Designing a nanobody against RnpM

The target is RnpM, an RNase P modulator from Pseudoramibacter alactolyticus, and the binder is a nanobody of 116 residues. Both chains are numbered sequentially, without an antibody numbering scheme.

Target sequence: MMKKIPMRTCIACKEKQPKKDLIRIVYNETEGLTYDLTGKKNGRGAYICQNLQCLDKLKKETIQSALKQSIGNEAFDQLIVALRKEIQPM

Starting nanobody: QVQLVESGGGLVRTGGSLRLSCAASGSNVRGFIAKWYRQAPGLQREWIATITGLGRTGYASSVEGRFTGSRENEETVYLYLNNLEPEDTAVYYCEVWVLATFRNYWGQGTQVTVSS

The two are predicted to dock like this:
């Protein structure tokens, strides 16, 4: 019997996707607001699709609600820059 | 503190191949974005490849089709240099971008020399 593939909802477009096709966003005391490519980082996770359409729709307040964590403007802006770099290698 | 080590350079004949390695270590450096550059004597540094933490890749037209980047794991990326030509002779640098520090880090470079 085949194992079920873990699914998560993208916080931007609200569509369910295989967890492996999403980028996990976390907050923890050690790293602050960051993304997690292995699924191993501590903290509550929020997930976003690996595309610019979803990234461009993402608002700080959406992340704050999903993570139950106050997020500063600079931390949010830096996360967006990092995620854009991950999606666009050129 | 982030530490970078490039390796894999050397002397190779025209048509030969090398594998360059970029290894980054330090607190919170997992899944870094790596860019490869090269600089020949007297020339400007040239971007040649990007390998993201997600494993997405981009290449400069000068090397596309001959060079291939890949991520081994969260700490190490490779650049495979195939069908090398004398014009590929340069010092090759790895630049690592790290979200935790919002900074770029550079290695010391590794020399690639392609002989006729």
């Amino acid at each position: 019997m085949m194992k079920k593939i873990p699914m998560r909802t993208c916080i931007a477009c609200k569509e369910k996707q295989p967890k492996k096709d999403l980028i996990r966003i976390v907050y923890n005391e050690t790293e602050g607001l960051t993304y997690d490519l292995t699924g191993k980082k501590n903290g509550r996770g929020a997930y976003i699709c690996q595309n610019l359409q979803c990234l461009d729709k993402l608002k700080k307040e959406t992340i704050q609600s999903a993570l139950k964590q106050s997020i500063g403007n600079e931390a949010f802006d830096q996360l967006i820059v990092a995620l854009r770099k991950e999606i666009q290698p050129m | 503190q982030v530490q970078l080590v490039e390796s894999g350079g050397g002397l190779v004949r025209t048509g030969g191949s090398l594998r360059l390695s970029c290894a980054a270590s330090g607190s919170n450096v997992r899944g870094f974005i790596a860019k490869w550059y090269r600089q020949a004597p007297g020339l400007q540094r040239e971007w040649i490849a990007t390998i993201t933490g997600l494993g997405r890749t981009g290449y400069a037209s000068s090397v596309e089709g001959r060079f291939t980047g890949s991520r081994e794991n969260e700490e190490t990326v490779y650049l495979y240099l195939n069908n090398l030509e004398p014009e590929d002779t340069a010092v090759y640098y790895c630049e690592v971008w790290v979200l935790a520090t919002f900074r770029n880090y550079w290695g010391q470079g590794t020399q690639v020399t392609v002989s006729s």

The site comprises a target helix running through Gln78, Val81, Ala82, Lys85, Glu86 and Ile87, and a neighbouring surface formed by strand residues Ile23, Thr34 and Tyr35 and loop residues Leu37 and Thr38. The nanobody approaches it with all three CDR loops and one framework residue. Every structure and binding change described here comes from a computer model, with nothing measured at the bench. Each mutant is built on and compared with the template, meaning the best design up to that point.

1. Against the starting template, the Ile33→Thr mutant loses heavily on predicted affinity. In CDR1, Ile33 lies against Lys85 and Glu86 of the target helix, whereas the threonine mutant finds no reliable binding pose. Threonine keeps the branched shape but brings a hydroxyl, which probably sits poorly against the hydrocarbon stems of those two charged side chains. Ile33 stays.

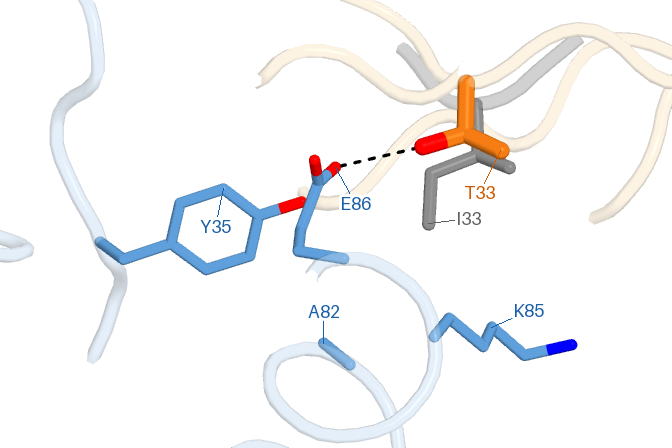
Ile33→Thr beside target Tyr35, Ala82, Lys85 and Glu86, with the old side chain gray, the new one orange and the target's residues blue. Here and below, any dashes link polar atoms that lie close in one sampled model; the text counts only contacts that most of the models share.

2. Predicted affinity after Thr50→Val/Arg56→Asn/Thr57→Asp/Phe102→Leu stands far below that of the template. In CDR2, Thr50 and Thr57 have no consistent contacts, but Arg56 rests on target Ile87 and hydrogen-bonds to its backbone. Phe102, in CDR3, covers target Gln78 and Val81. Shortening both contacting residues could be costly, but with four replacements and no dependable pose, I cannot assign the loss.

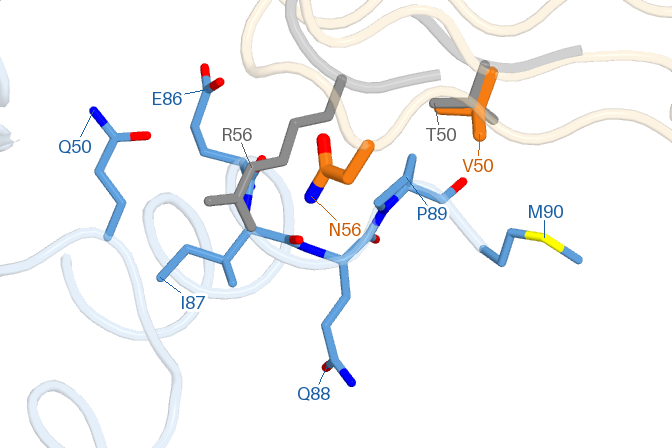
Arg56→Asn and Thr50→Val, laid onto the template's pose, near target Gln50, Glu86, Ile87, Pro89 and Met90.

3. With Ile33→Met/Leu99→Arg, modelled binding deteriorates. Met33 keeps the contacts with target Lys85 and Glu86. In CDR3, Leu99 nestles among target Thr34, Tyr35 and Ala82; arginine retains only Tyr35 and brings its positive charge near target Lys41. The binder's Phe102 also loses Val81, though new contacts form elsewhere. Poorer packing and repulsion make Arg99 the likelier cause, but it is not tested alone. Neither replacement is kept.

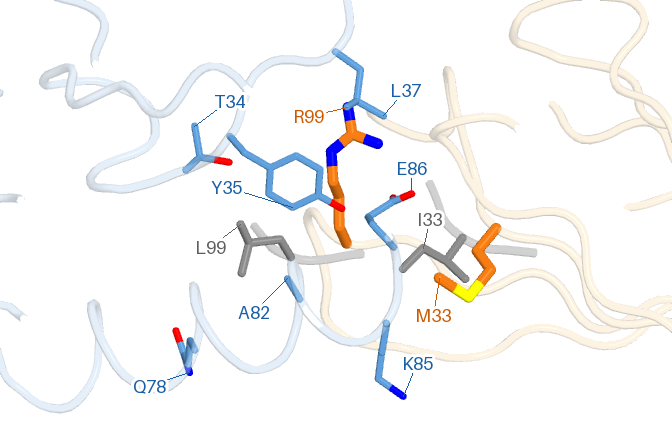
Leu99→Arg and Ile33→Met among target Thr34, Tyr35, Leu37, Ala82, Lys85 and Glu86.

4. Once Gly58→Lys is introduced in CDR2, binding is expected to decrease relative to the template. Glycine grazes Met90 at the target's C-terminal end, and lysine merely grazes Pro89 instead. The framework's Glu74 even gains a contact with target Leu37 and a salt bridge to Lys41. These contacts do not explain the decline, and the template is unchanged.

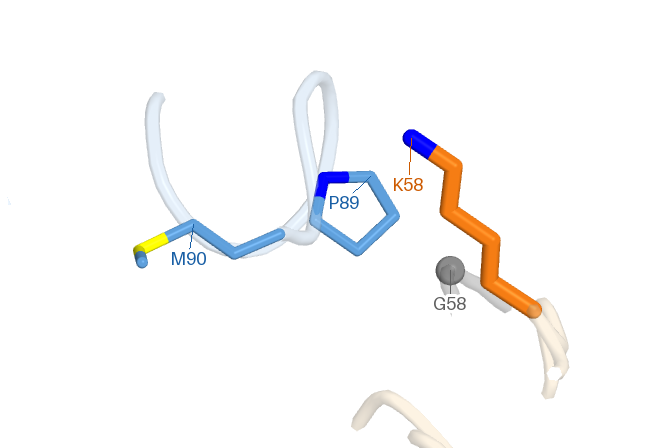
Gly58→Lys near target Pro89 and Met90.

5. Consider Leu54→Ser/Leu99→Trp. Predicted affinity is sharply lowered, and the model cannot place the binder with confidence. Leu54, in CDR2, packs against target Ile23, Leu37 and Glu86, while its backbone hydrogen-bonds to Glu86. Serine would give up most of that nonpolar surface, and tryptophan may be too bulky for Leu99's place beside target Tyr35 and Ala82. Either could be responsible, and both leucines stay.

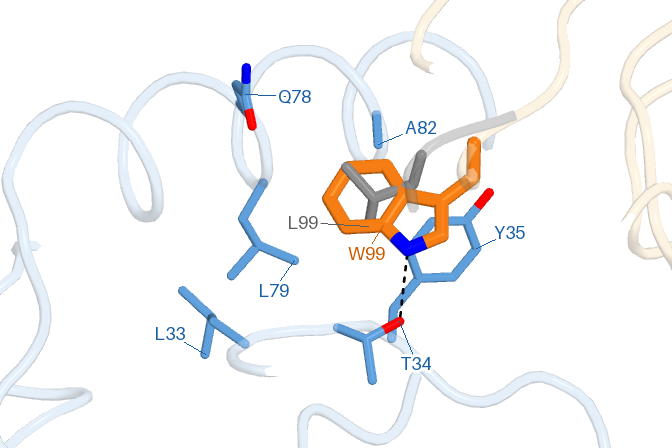
Leu99→Trp amid target Leu33, Thr34, Tyr35, Gln78, Leu79 and Ala82.

6. Engineered into the template, Arg56→Phe is predicted to loosen binding. The ring touches more of the target than arginine does, reaching Gln50, Glu86 and Pro89 as well as Ile87, but it cannot make the hydrogen bond to the Ile87 backbone. I infer that polar bonding matters more here than extra packing. Arg56 is retained.

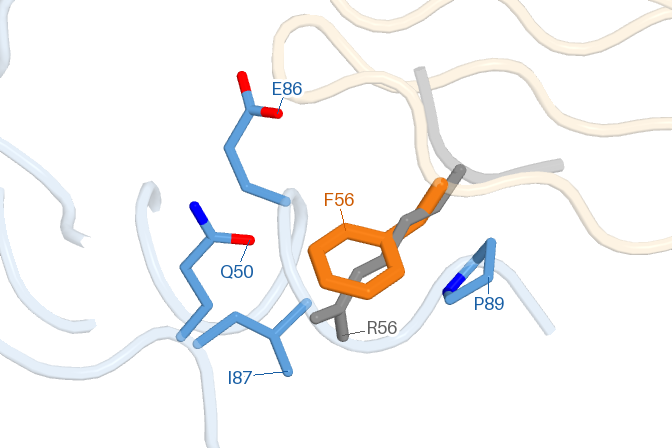
Arg56→Phe beside target Gln50, Glu86, Ile87 and Pro89.

7. Against the template, the Ile33→Val mutant wins on predicted affinity. Valine meets the same target residues, Lys85 and Glu86, with one carbon fewer. Elsewhere the binder's Trp47 reaches target Met90 and its Leu99 reaches Leu79, although its Lys35 comes close to the like-charged Lys85. A smaller side chain may let the surfaces settle together, and the contrast with the similarly shaped threonine suggests that it must remain nonpolar. This mutant becomes the template.

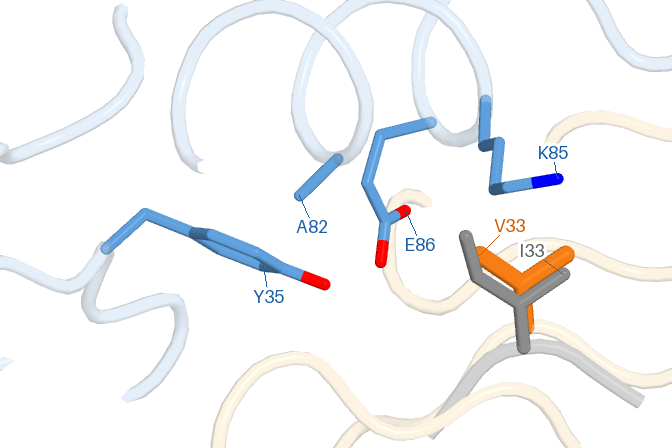
Ile33→Val beside target Tyr35, Ala82, Lys85 and Glu86.

8. Computed affinity after Gly31→Trp/Arg56→Ile stands well below that of the template. In CDR1, Gly31 skims target Tyr35, Leu37 and Glu86, but tryptophan finds no stable partner. Ile56 keeps arginine's packing on target Ile87 and Pro89 while forfeiting its hydrogen bonds to Gln50 and Ile87. The binder's Phe32 moves onto the helix, and its Asn28, Glu74 and Trp97 lose contacts. The missing hydrogen bonds echo the Phe56 mutant, though Trp31 may contribute. Both replacements are dropped.

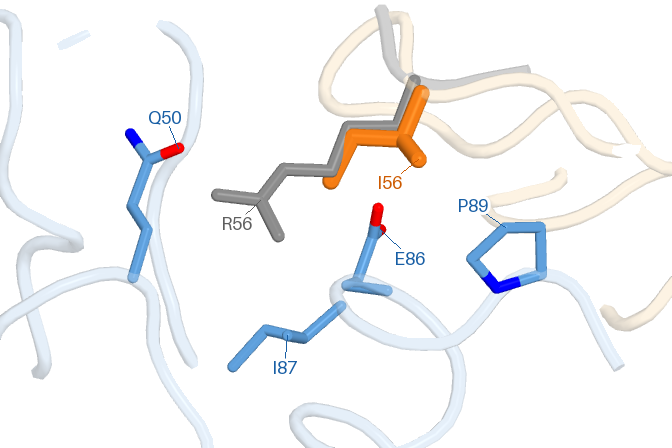
Arg56→Ile beside target Gln50, Glu86, Ile87 and Pro89.

9. With Asn28→Asp/Leu54→Ser/Gly58→His/Tyr59→Asn, modelled binding deteriorates severely, leaving no trustworthy pose. Asn28, in CDR1, touches target Glu31, so aspartate would put two acids together. Gly58 and Tyr59 only brush the target's C-terminal end. Leu54 has the most to lose, with target Ile23, Leu37, Gln50 and Glu86 around it. Both mutants containing Ser54 fare badly, which casts suspicion on it without isolating it. The template stands.

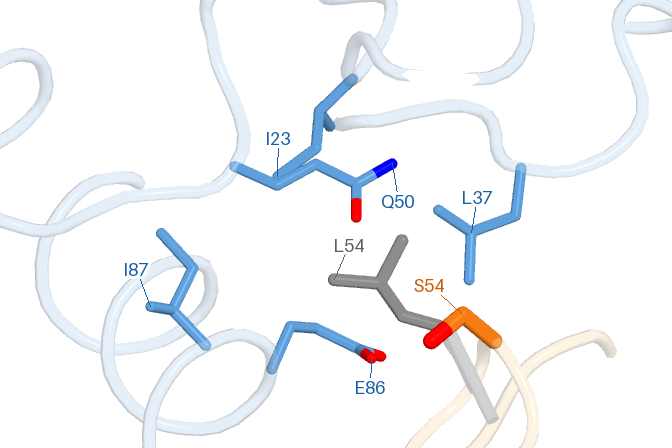
Leu54→Ser, laid onto the template's pose, among target Ile23, Leu37, Gln50, Glu86 and Ile87.

10. Once Thr50→Leu/Phe102→Val is introduced, binding is expected to decrease steeply. In this template Thr50 sits against target Pro89 and hydrogen-bonds to its backbone, while Phe102 covers target Gln78 and Val81. Leucine cannot make that bond, and valine offers less surface to the helix. Disturbing both at once may be too much, but no convincing pose emerges to check that idea. The pair is set aside.

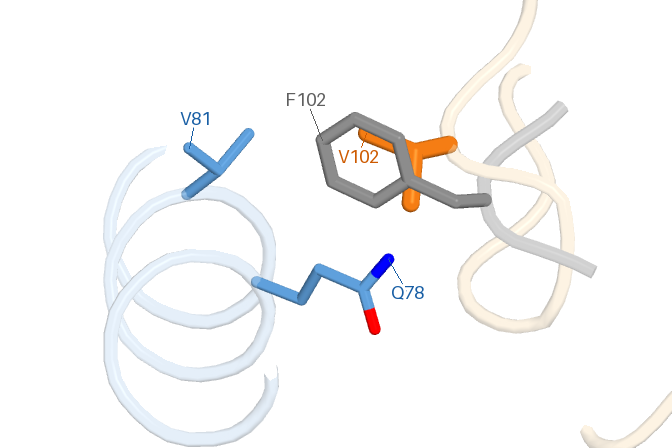
Phe102→Val beside target Gln78 and Val81.

11. Consider Arg30→Ser/Gly31→Ile/Gly58→Lys/Phe102→Val. Predicted affinity is raised, and the binder shifts on the target. Ser30 brushes target Glu31 where arginine had no steady partner, Ile31 brushes only Leu37, Lys58 makes no lasting contact, and Val102 keeps Gln78 and Val81. The binder's Phe32 now packs against target Tyr35, Leu37 and Ala82, while Asn28 leaves Glu31, Val33 leaves Glu86, and Thr50 loses its hydrogen bond to Pro89. The gain may come from the new seating, especially as Lys58 alone was unfavorable earlier, but no single replacement can be credited. All four enter the template.

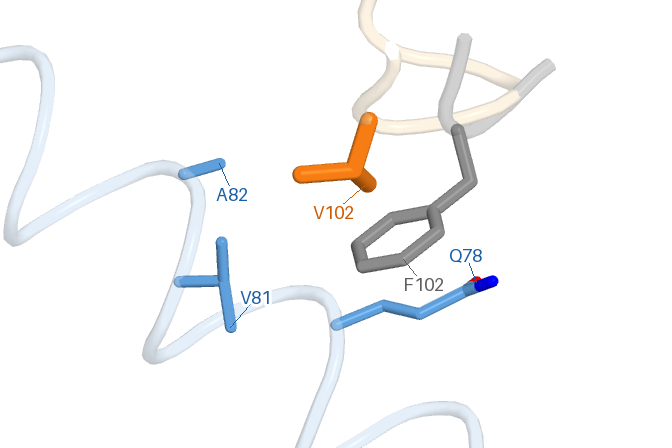
Phe102→Val beside target Gln78, Val81 and Ala82.

12. Engineered into this template, Val102→Trp is predicted to loosen binding drastically. Valine rests on target Gln78 and Val81, whereas the tryptophan mutant has no well-defined pose. Phenylalanine fitted here in the earlier arrangement, so the trouble is probably the still larger indole, or less room after the shift. Val102 stays.

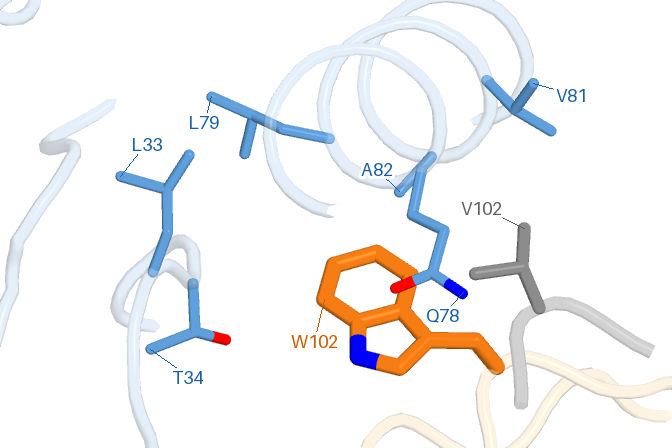
Val102→Trp near target Thr34, Gln78, Leu79, Val81 and Ala82.

13. Against the template, the Thr50→Leu mutant wins on predicted affinity. Threonine touches only target Pro89; leucine spans Pro89 and Met90, a good nonpolar match, although the binder's Glu74 lets go of target Thr38. Leu50 and Val102 together did badly in mutant 10, so the background matters. Plausibly, with the threonine's hydrogen bond already gone in the shifted pose, leucine adds packing at little cost. It is carried forward.

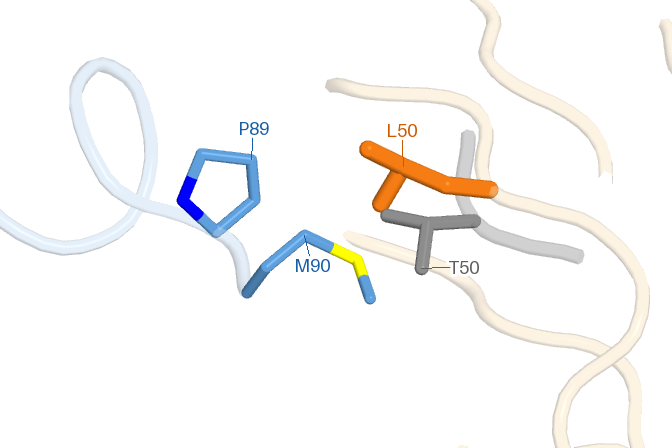
Thr50→Leu beside target Pro89 and Met90.

14. Predicted affinity after Thr52→Trp stands far below that of the template. In CDR2, Thr52 hydrogen-bonds to target Glu86 and touches Pro89. Tryptophan packs on both and bonds to the Glu86 backbone instead, but the binder's Arg56 loses both its salt bridge to Glu86 and its hydrogen bond to that residue's backbone. The large ring seems to disrupt the polar network around this glutamate, so Thr52 remains.

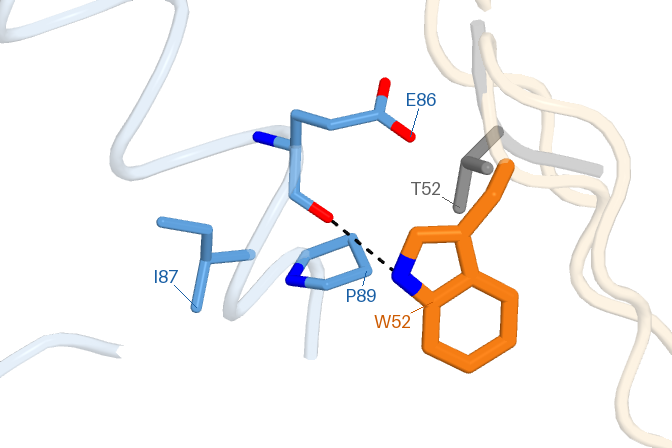
Thr52→Trp beside target Glu86, Ile87 and Pro89.

15. With Asn28→Gly/Asn104→Asp, modelled binding improves. Neither position, in CDR1 and CDR3 respectively, steadily touches the target before or after. Elsewhere the binder's Thr52, Glu74 and Trp97 gain packing on target Glu86, Thr38 and Val81, in that order. Its Phe32 leaves Ala82 and Lys85, and its Lys35 no longer crowds the positive charge of Lys85. The effect appears indirect, perhaps through loop shape or charge, and cannot be divided between the replacements. Both join the template.

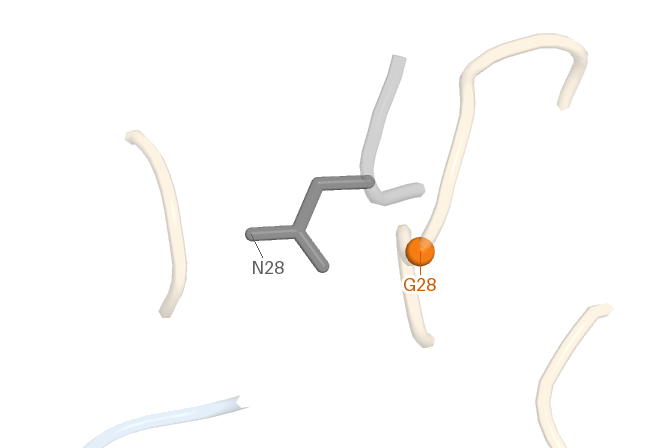
Asn28→Gly, with no target residue close enough to be drawn.

16. Once Thr52→Glu is introduced, binding is expected to decrease greatly, and no credible pose is found. Threonine hydrogen-bonds to target Glu86 and packs against it and Pro89. Glutamate would replace that small hydrogen-bond donor with a longer side chain likely to repel Glu86. Taken with the tryptophan result, this suggests a position with little tolerance for bulk or negative charge. Thr52 is kept.

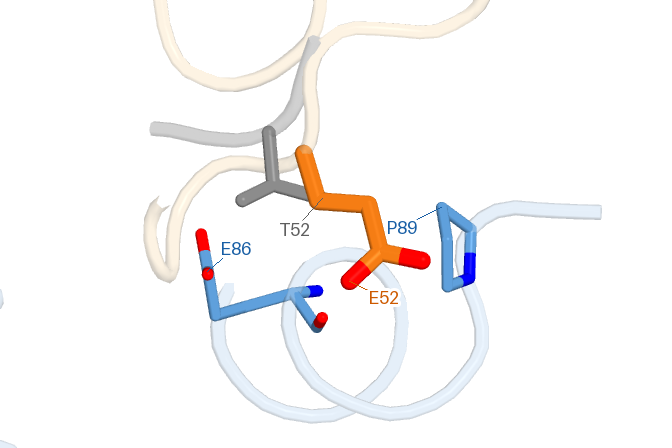
Thr52→Glu, laid onto the template's pose, beside target Glu86 and Pro89.

The best design overall is mutant 15, which carries Asn28→Gly/Arg30→Ser/Gly31→Ile/Ile33→Val/Thr50→Leu/Gly58→Lys/Phe102→Val/Asn104→Asp relative to the start. Its interface is modelled with confidence, and its predicted binding is far stronger than that of the starting nanobody.

Final nanobody: QVQLVESGGGLVRTGGSLRLSCAASGSGVSIFVAKWYRQAPGLQREWIALITGLGRTKYASSVEGRFTGSRENEETVYLYLNNLEPEDTAVYYCEVWVLATVRDYWGQGTQVTVSS

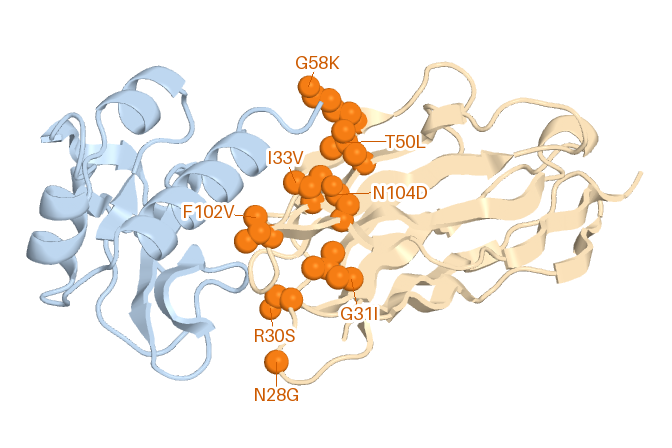
The whole final complex, with the target pale blue, the binder pale orange and the side chains that differ from the start as orange spheres.

The predictions favor a binder that surrounds target Glu86 with polar partners: a small hydroxyl at position 52, the backbone of Gly53 and Leu54, and an arginine at 56 for a salt bridge and a hydrogen bond. Around that centre they favor nonpolar packing. The binder's Leu54 and Phe32 cover the target's Ile23, Tyr35 and Leu37. Along the helix, a compact Val33 meets Lys85, Trp97 spans Val81, Ala82 and Lys85, Leu99 lies between Thr34, Gln78 and Ala82, and Val102 touches Gln78. At the target's C-terminal end, the binder's Leu50 and Trp47 gather on Met90, with Leu50 also on Pro89 and Lys35 bonded to the proline's backbone. At the edge, framework Glu74 pairs with target Lys41.

The predictions disfavor threonine at binder position 33, a bulky or acidic residue at 52, a purely hydrophobic one at 56, and tryptophan at 102. Serine at 54 and arginine or tryptophan at 99 also look unwise, though they appear only in combinations. Extra contacts that cost the polar bonds around target Glu86 and Ile87 are a poor trade in these models, and a replacement such as Leu50 is best judged in the pose it will actually occupy.